Designing an antibody against a Caudoviricetes coil containing protein

The target is a coil containing protein from Caudoviricetes: MSKWFATISCGNGMTKWELIEEPDYDSAEKWAREDCIDFASSYGYYQDLDHFGDYDQLYREDSWCDGEEDYMDIAELDYFVVEYDPEEHDGYL

The starting antibody Fv, numbered sequentially along each chain: VH: QVQLVQSGAEVKKPGSSVKVSCKASGGTIRRHYVSWVRQAPGQGLEWMGGIFPIYGTINYAQKFQGRVTITADESTSTAYMELSSLRSEDTAVYYCARSRRGSIITQEMTVWGQGTMVTVSS VL: QSVLTQPPSVSGAPGQRVTISCTGGNSNIKAINIFHWYQQLPGAAPKLLIYGNRRRASGVPDRFSGSQSGTSASLAITGLQADDEADYYCQSRQLLTGLSFFGGGTQLTVL

Here is the predicted structure of the unmutated complex.
Amino acid sequence: MSKWFATISCGNGMTKWELIEEPDYDSAEKWAREDCIDFASSYGYYQDLDHFGDYDQLYREDSWCDGEEDYMDIAELDYFVVEYDPEEHDGYL
Amino acid sequence: QVQLVQSGAEVKKPGSSVKVSCKASGGTIRRHYVSWVRQAPGQGLEWMGGIFPIYGTINYAQKFQGRVTITADESTSTAYMELSSLRSEDTAVYYCARSRRGSIITQEMTVWGQGTMVTVSS
Amino acid sequence: QSVLTQPPSVSGAPGQRVTISCTGGNSNIKAINIFHWYQQLPGAAPKLLIYGNRRRASGVPDRFSGSQSGTSASLAITGLQADDEADYYCQSRQLLTGLSFFGGGTQLTVL
Repeated sequence: MSKWFATISCGNGMTKWELIEEPDYDSAEKWAREDCIDFASSYGYYQDLDHFGDYDQLYREDSWCDGEEDYMDIAELDYFVVEYDPEEHDGYL
Repeated sequence: QVQLVQSGAEVKKPGSSVKVSCKASGGTIRRHYVSWVRQAPGQGLEWMGGIFPIYGTINYAQKFQGRVTITADESTSTAYMELSSLRSEDTAVYYCARSRRGSIITQEMTVWGQGTMVTVSS
Repeated sequence: QSVLTQPPSVSGAPGQRVTISCTGGNSNIKAINIFHWYQQLPGAAPKLLIYGNRRRASGVPDRFSGSQSGTSASLAITGLQADDEADYYCQSRQLLTGLSFFGGGTQLTVL
């Protein structure tokens, strides 16, 4: 198990930081991607097959923002993951 | 497919200003970070600054602070970069580039304009 | 201007692996740096290869990979092909300042 630092955005300007314990980068990256989707759901993003016809995008209705509909492509979610360094990263946690 | 179409080449005299436009076609700029990068002949890439229109965020490289002004017109999906007090060293190709939608963290340059040659000579 | 150091040139034979380093300077102490990599073919605008340290841009083959350690980053190209002959630039975006810096660029020659 290794420790990883993740920076995660929900696509509406909100950012959070997470400390992750996973065996390797691929596992930590997968965790961060899934958490990015979950974080986005807290701000009104959801998969809508009826709206997009597939699972590739998260949609948000204009009732959640400045009156403009919004979306995020799941393949292009805004996050990154690095090896944890307490001196660099603890200020964000 | 989104394309960034930049204004045409310009020849300028030292001391003047130039304003380069960058229009998104087949897409928008409101929810994207738009960066400005220049490249002098035979030289590397140099980041000048950028703008994230929906958040009102503007960043300028320290080298250009005070000479560069970056703006956006969301209604026309057009970003602008104005460089004042031009010198011969400002002769370069000027690129705009757009991030992925909502890229507030990484602000990578996924789509690039064709470039605008600005020549500064007396 | 930023101090991101890249080797001026690297070379390799077809099928080989090459790496291009991107080393941060003293002014990057304790800042979170996010690295991106760009390929520039002669006469063309740059093209994004790697963003967010290790994520491949759409359409980029998996023989291109990125890595990051502290204030430094590396681009690896395996299965080297003639079409990989280009200039390569690293970019560091500093999260806290919102500033970005390019490395000096690396000319890759395929022998």

All structures and effects on binding described here are inferred by computation, not observed in experiments.

1. What happens when the starting design, our first template, takes heavy-chain Y55S and G102S? The variant is predicted to bind worse. In the template, Y55 rests against the target's N12 and G13 and hydrogen-bonds to the G13 backbone, while G102 only grazes target D78. Serine may be too short to replace the ring, but the variant cannot be placed reliably, so its contacts are unknown.

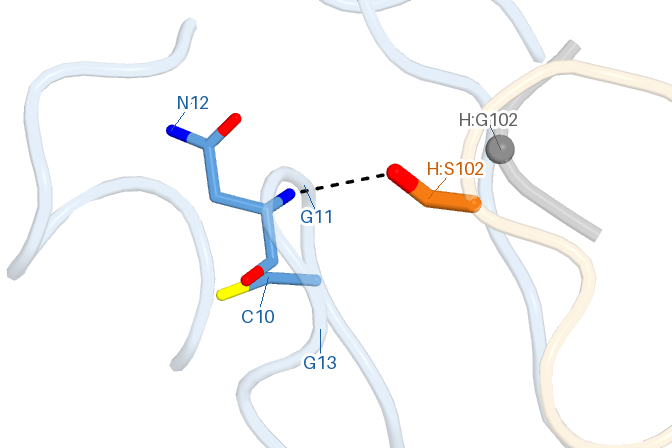
Heavy-chain G102S near target C10, G11, N12 and G13, with the old side chain in gray, the new one in orange and target residues in blue. The close-ups each come from a single predicted structure, whose polar contacts are dashed; only those that persist from model to model count as bonds in the text.

2. How does heavy-chain Y55H fare together with I105Q? Predicted binding is about unchanged, and the template stays. Histidine, another polar ring, preserves the contacts of Y55. Glutamine keeps the backbone hydrogen bond to target D78 and the contact with T7, but trades I8, S9 and F80 for a hydrogen bond to T15. The antibody shifts, and light-chain R55 gains a salt bridge to target E29, so gains may offset losses.

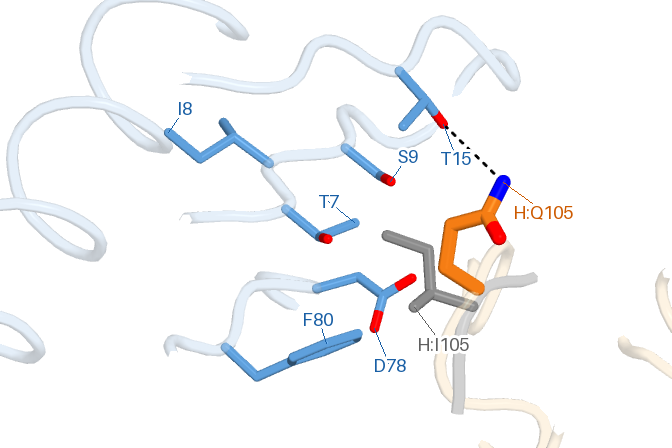
Heavy-chain I105Q with target T7, I8, S9, T15, D78 and F80.

3. What about heavy-chain R101K and I105F? This pair is expected to reduce affinity. R101 has no stable target contact in the template, whereas I105 nestles among the target's T7, I8, S9, D78 and F80. A rigid phenyl ring might fit poorly there, though no dependable model of the complex emerges to show it.

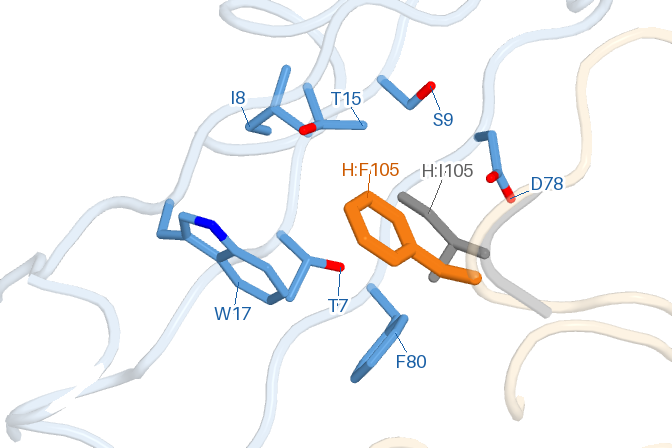
Heavy-chain I105F with target T7, I8, S9, T15, W17, D78 and F80.

4. What do heavy-chain I104L and light-chain R55K do? Together they are predicted to weaken binding. I104 lies against target S9 and G13, with its backbone bonded to D78, and light-chain R55 leans on target Y79. Both mutations keep the chemistry and alter the shape, but the variant's position is too uncertain to tell which matters.

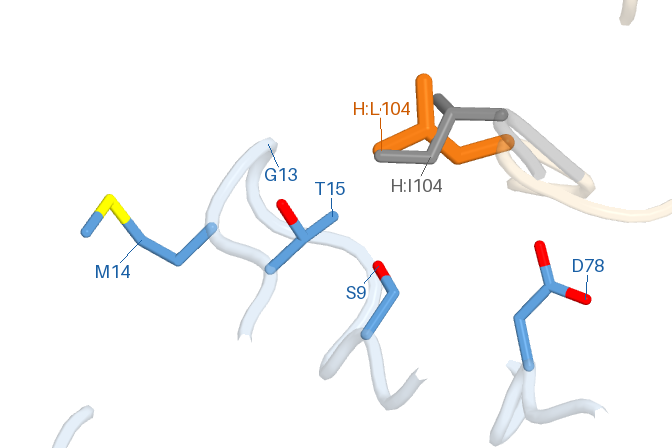
Heavy-chain I104L with target S9, G13, M14, T15 and D78.

5. How does the template respond to heavy-chain R31V and S103D? The mutations are predicted to impair binding. Valine removes a positive charge near the target's R60, which could ease repulsion, but aspartate adds a negative one where S103 brushes target D78. That new repulsion is only a guess, since the variant has no trustworthy binding geometry.

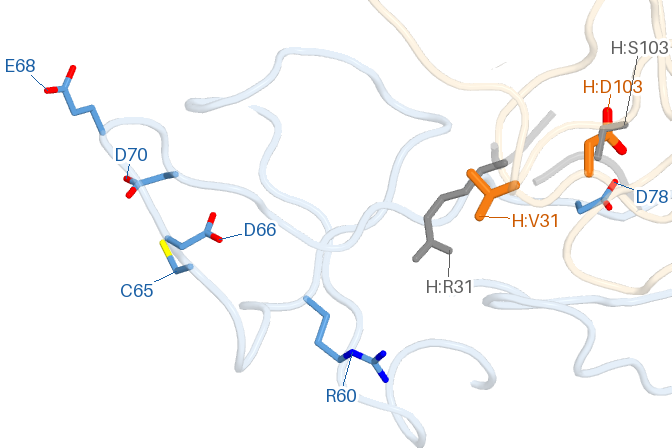
Heavy-chain R31V and S103D with target R60, D66, E68, D70 and D78.

6. What comes of heavy-chain G102K and I104F? The variant is predicted to bind far better and becomes the template. Where glycine offered almost nothing, K102 reaches the target's G11, Y45, Y71 and M72, hydrogen-bonds to Y45 and the G11 backbone, and forms a salt bridge with D70. Lysine seems well suited, with a long carbon chain for the nonpolar surfaces and a charged tip for the oxygens. F104 exchanges target S9 for T15 and keeps its backbone bond to D78. Heavy-chain R101 now bonds to the backbone of target E69, while light-chain K30 loses its salt bridge to target E87. The new contacts point to lysine, though neither mutation is tested alone.

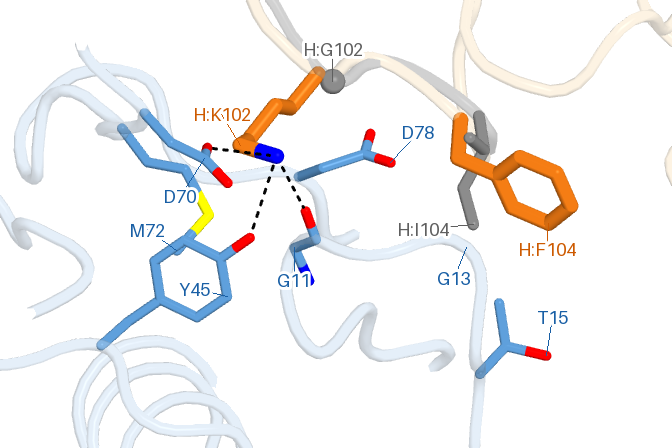
Heavy-chain G102K and I104F with target G11, G13, T15, Y45, D70, M72 and D78.

7. What is the effect of heavy-chain R101S with light-chain Y51H? Affinity is expected to fall. In this template, R101 lies along target Y71 and hydrogen-bonds to the backbones of E69 and Y71. The much shorter serine bonds to target I74 and E76 instead, and heavy-chain K102 leaves target Y45, suggesting that the loop rearranges. H51 loses the faint contact that tyrosine had with target A75 and E76.

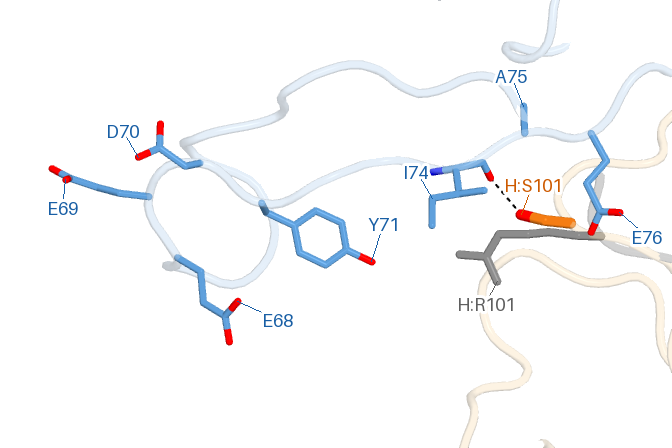
Heavy-chain R101S with target E69, Y71, I74 and E76.

8. And if heavy-chain R101S comes with heavy-chain I105Y and light-chain R54K? This is predicted to weaken binding severely. It alters the residue on target Y71, the isoleucine between target T7 and F80, and the arginine against target Y25. As with I105F, a ring at 105 accompanies a complex that cannot be modelled with confidence, but any of these mutations could contribute.

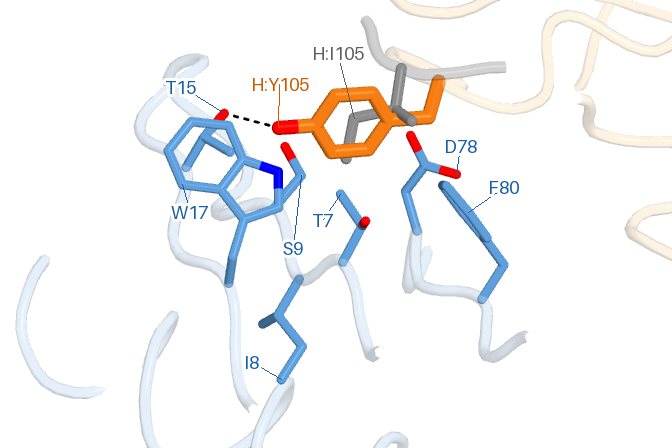
Heavy-chain I105Y with target T7, I8, S9, T15, W17, D78 and F80.

9. Where do heavy-chain R101P and light-chain L96F lead? They are expected to reduce affinity greatly. Proline cannot donate hydrogen bonds and keeps none of the arginine's contacts, and neighboring K102 comes away from target Y45 and Y71. F96 retains the leucine's contact with target Y92 and adds W17, which apparently does not compensate.

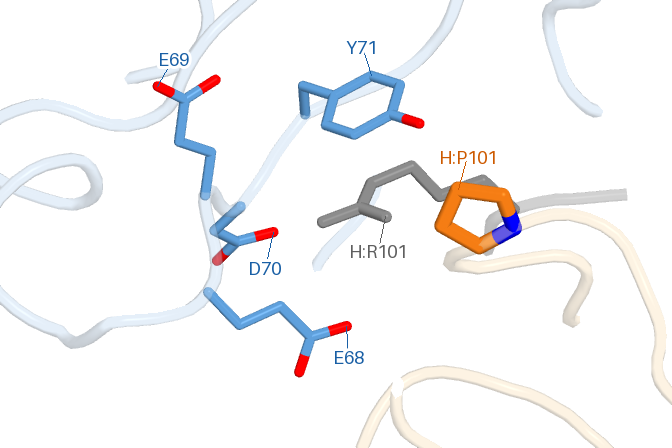
Heavy-chain R101P with target E68, E69, D70 and Y71.

10. What follows from heavy-chain Y55F and light-chain I29S? The variant is predicted to bind worse. Without the hydroxyl, F55 loses the hydrogen bond to target G13 and only skims N12 and G13. Since histidine kept these contacts, the site seems to prefer a ring with a polar group. S29 also gives up a marginal contact with target E88, and heavy-chain K102 slips off target Y45 and M72.

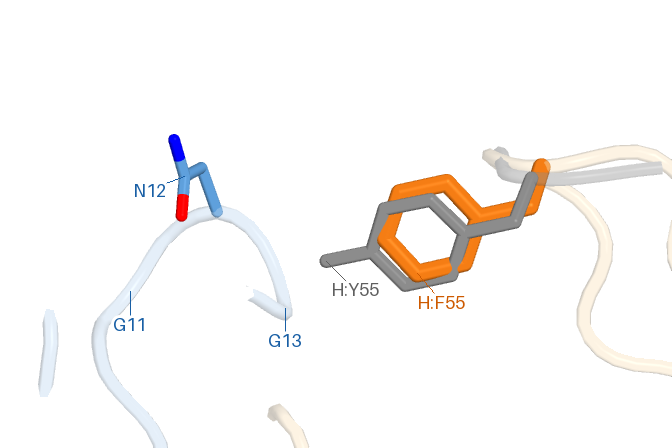
Heavy-chain Y55F with target G11, N12 and G13.

11. How do heavy-chain R100K and F104I fare alongside light-chain A31V? They are expected to enhance affinity, and this variant becomes the template. K100 gives up the arginine's hydrogen bonds to the backbones of target E76 and L77, but keeps the salt bridge to D78 and lies against both E76 and D78. The restored I104 regains target S9 while holding G13 and T15, so phenylalanine appears dispensable. V31 makes a slight new contact with target E88. How the gain divides among the mutations is unclear.

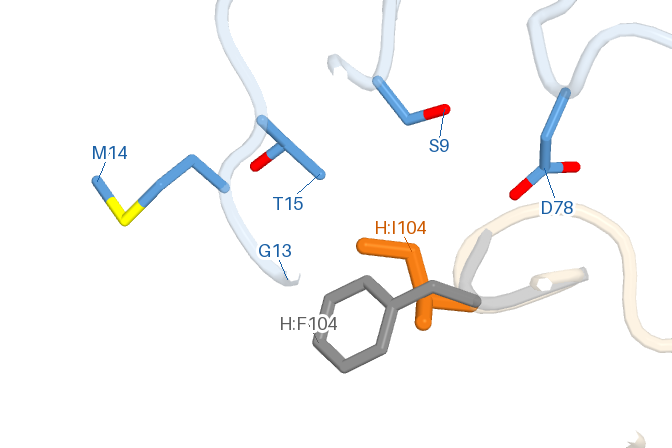
Heavy-chain F104I with target S9, G13, M14, T15 and D78.

12. What about heavy-chain I105M and T110H with light-chain L96I? The combination is predicted to impair binding markedly. Of the isoleucine's broad set of contacts, M105 keeps only target T7, and the backbone bond to D78 goes too. Flexible methionine may hold this spot less well than a compact, branched side chain. The antibody shifts, I96 draws back from target Y92, and position 110 has no lasting contact before or after.

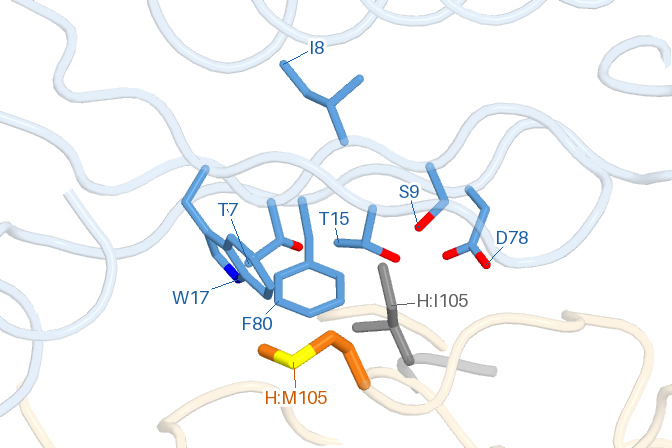
Heavy-chain I105M with target T7, I8, S9, T15, D78 and F80.

13. What happens with heavy-chain R101N plus light-chain R55H and L96V? Predicted binding is much weaker. N101 still bonds to the backbone of target Y71, but loses the bond to E69 and the salt bridge that R101 now makes with E68. H55 loses the arginine's hydrogen bonds to the backbones of target L77 and Y79, and V96 hardly meets target Y92. Each replacement is shorter, so lost reach is a plausible common cause.

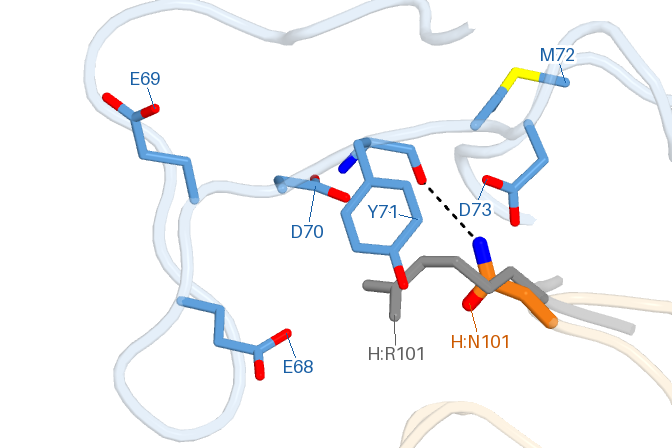
Heavy-chain R101N with target E68, E69, D70 and Y71.

14. How does the template take heavy-chain R31N and S103K? The pair is expected to reduce affinity. R31 by now forms salt bridges with the target's D66, E68 and D70, whereas neutral N31 merely brushes E68. K103 reaches target E76, L77 and D78, where serine had little contact, but heavy-chain K100 loses its salt bridge to D78. The neighboring lysines may compete for one acidic patch.

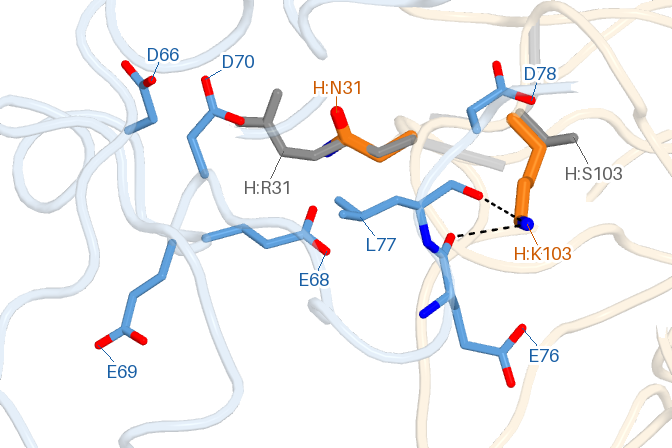
Heavy-chain R31N and S103K with target D66, E68, D70, E76, L77 and D78.

15. What do heavy-chain R31H, S103T and T106V bring? The variant is predicted to bind far worse. Histidine is shorter than arginine and mostly uncharged, threonine adds bulk beside target D78, and valine lacks the hydroxyl through which T106 bonds to D78. Lost polar contacts are a reasonable suspicion, but the variant cannot be positioned well enough to check.

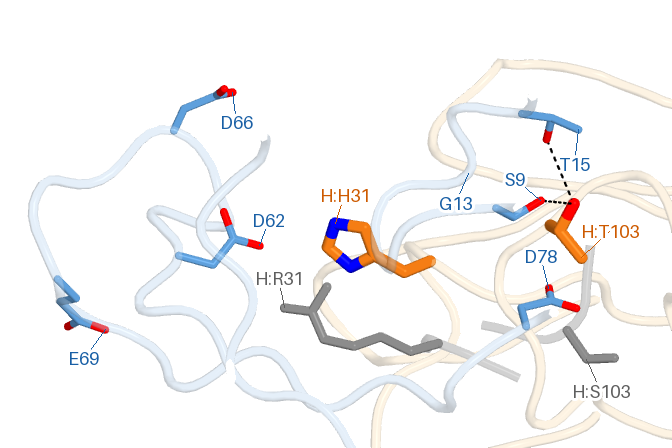
Heavy-chain R31H and S103T with target S9, G13, D66, E69 and D78.

16. What is the result of light-chain N53D and R54P? They are predicted to improve binding and are carried into the template. D53, like the asparagine, only grazes target F80 and V81, and P54 takes over the arginine's place against target Y25. Light-chain Q68 gains contact with target F80 as heavy-chain I105 loses it. These contacts do not clearly explain the gain, although proline may stiffen the loop in a useful shape.

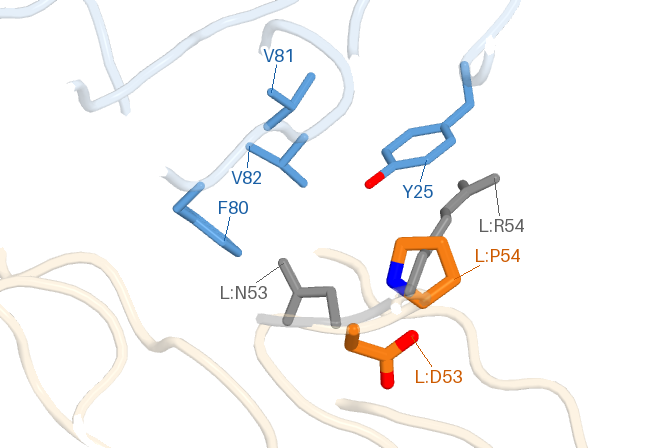
Light-chain N53D and R54P with target Y25, F80, V81 and V82.

17. How do heavy-chain R101Q and T106Y fare? They are predicted to weaken binding substantially. Q101 stays against target Y71 but loses the salt bridge to E68 and the bonds to the E69 and Y71 backbones. Y106 reaches target Y79 and F80 at the cost of threonine's hydrogen bonds to D78, and heavy-chain K100 also lets go of D78. The added aromatic contact seems a poor exchange for that polar network.

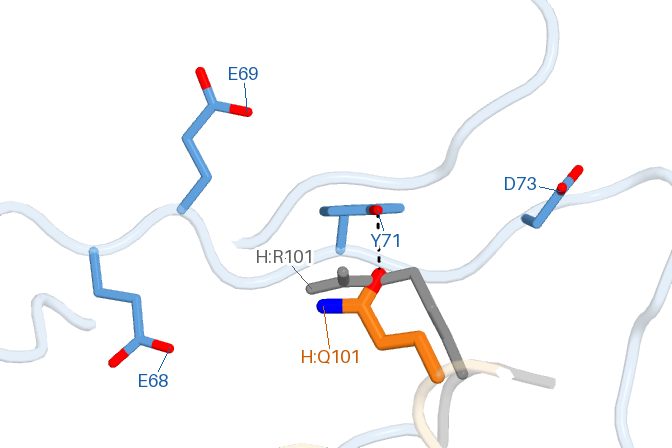
Heavy-chain R101Q with target E68, E69, Y71 and D73.

The best design is variant 16, which is predicted to bind far better than the start and has a confidently modelled interface. It carries heavy-chain R100K and G102K and light-chain A31V, N53D and R54P: VH: QVQLVQSGAEVKKPGSSVKVSCKASGGTIRRHYVSWVRQAPGQGLEWMGGIFPIYGTINYAQKFQGRVTITADESTSTAYMELSSLRSEDTAVYYCARSKRKSIITQEMTVWGQGTMVTVSS VL: QSVLTQPPSVSGAPGQRVTISCTGGNSNIKVINIFHWYQQLPGAAPKLLIYGDPRRASGVPDRFSGSQSGTSASLAITGLQADDEADYYCQSRQLLTGLSFFGGGTQLTVL

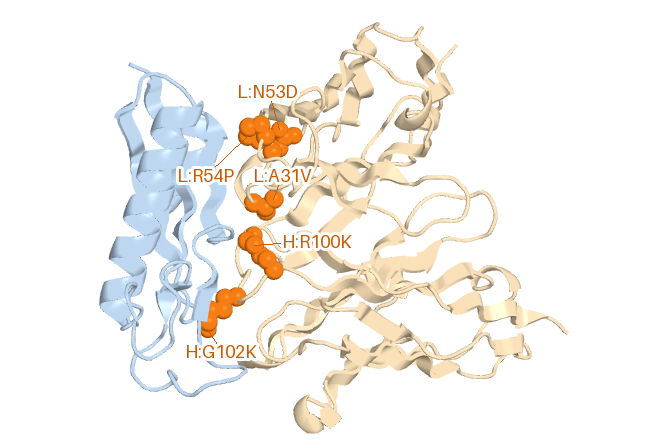
The final complex, with the target in pale blue, the antibody in pale orange and side chains that differ from the start as orange spheres.

So what does this target want? The predictions favor long, positive side chains facing its acidic loop: heavy-chain R31 and R101 around target E68 to Y71, and K102 reaching target G11, Y45 and D70. Target D78 looks like the other anchor, held by heavy-chain K100, the hydroxyls of S103 and T106, and the backbone from 104 to 106. Nearby, the models favor isoleucines at heavy-chain 104 and 105 against the target strand around S9, and a polar ring at heavy-chain 55 beside target G13.

On the light chain, they favor hydrophobic I32, I34 and L96 against the target's aromatic patch of F5, F80 and Y92, along with P54 on target Y25 and R55 reaching the backbone of target L77 and Y79. They disfavor replacing heavy-chain R31 or R101, putting a ring or methionine at 105, adding charge at 103, and removing the threonine at 106. Because every variant combines mutations, these single-position preferences remain inferences.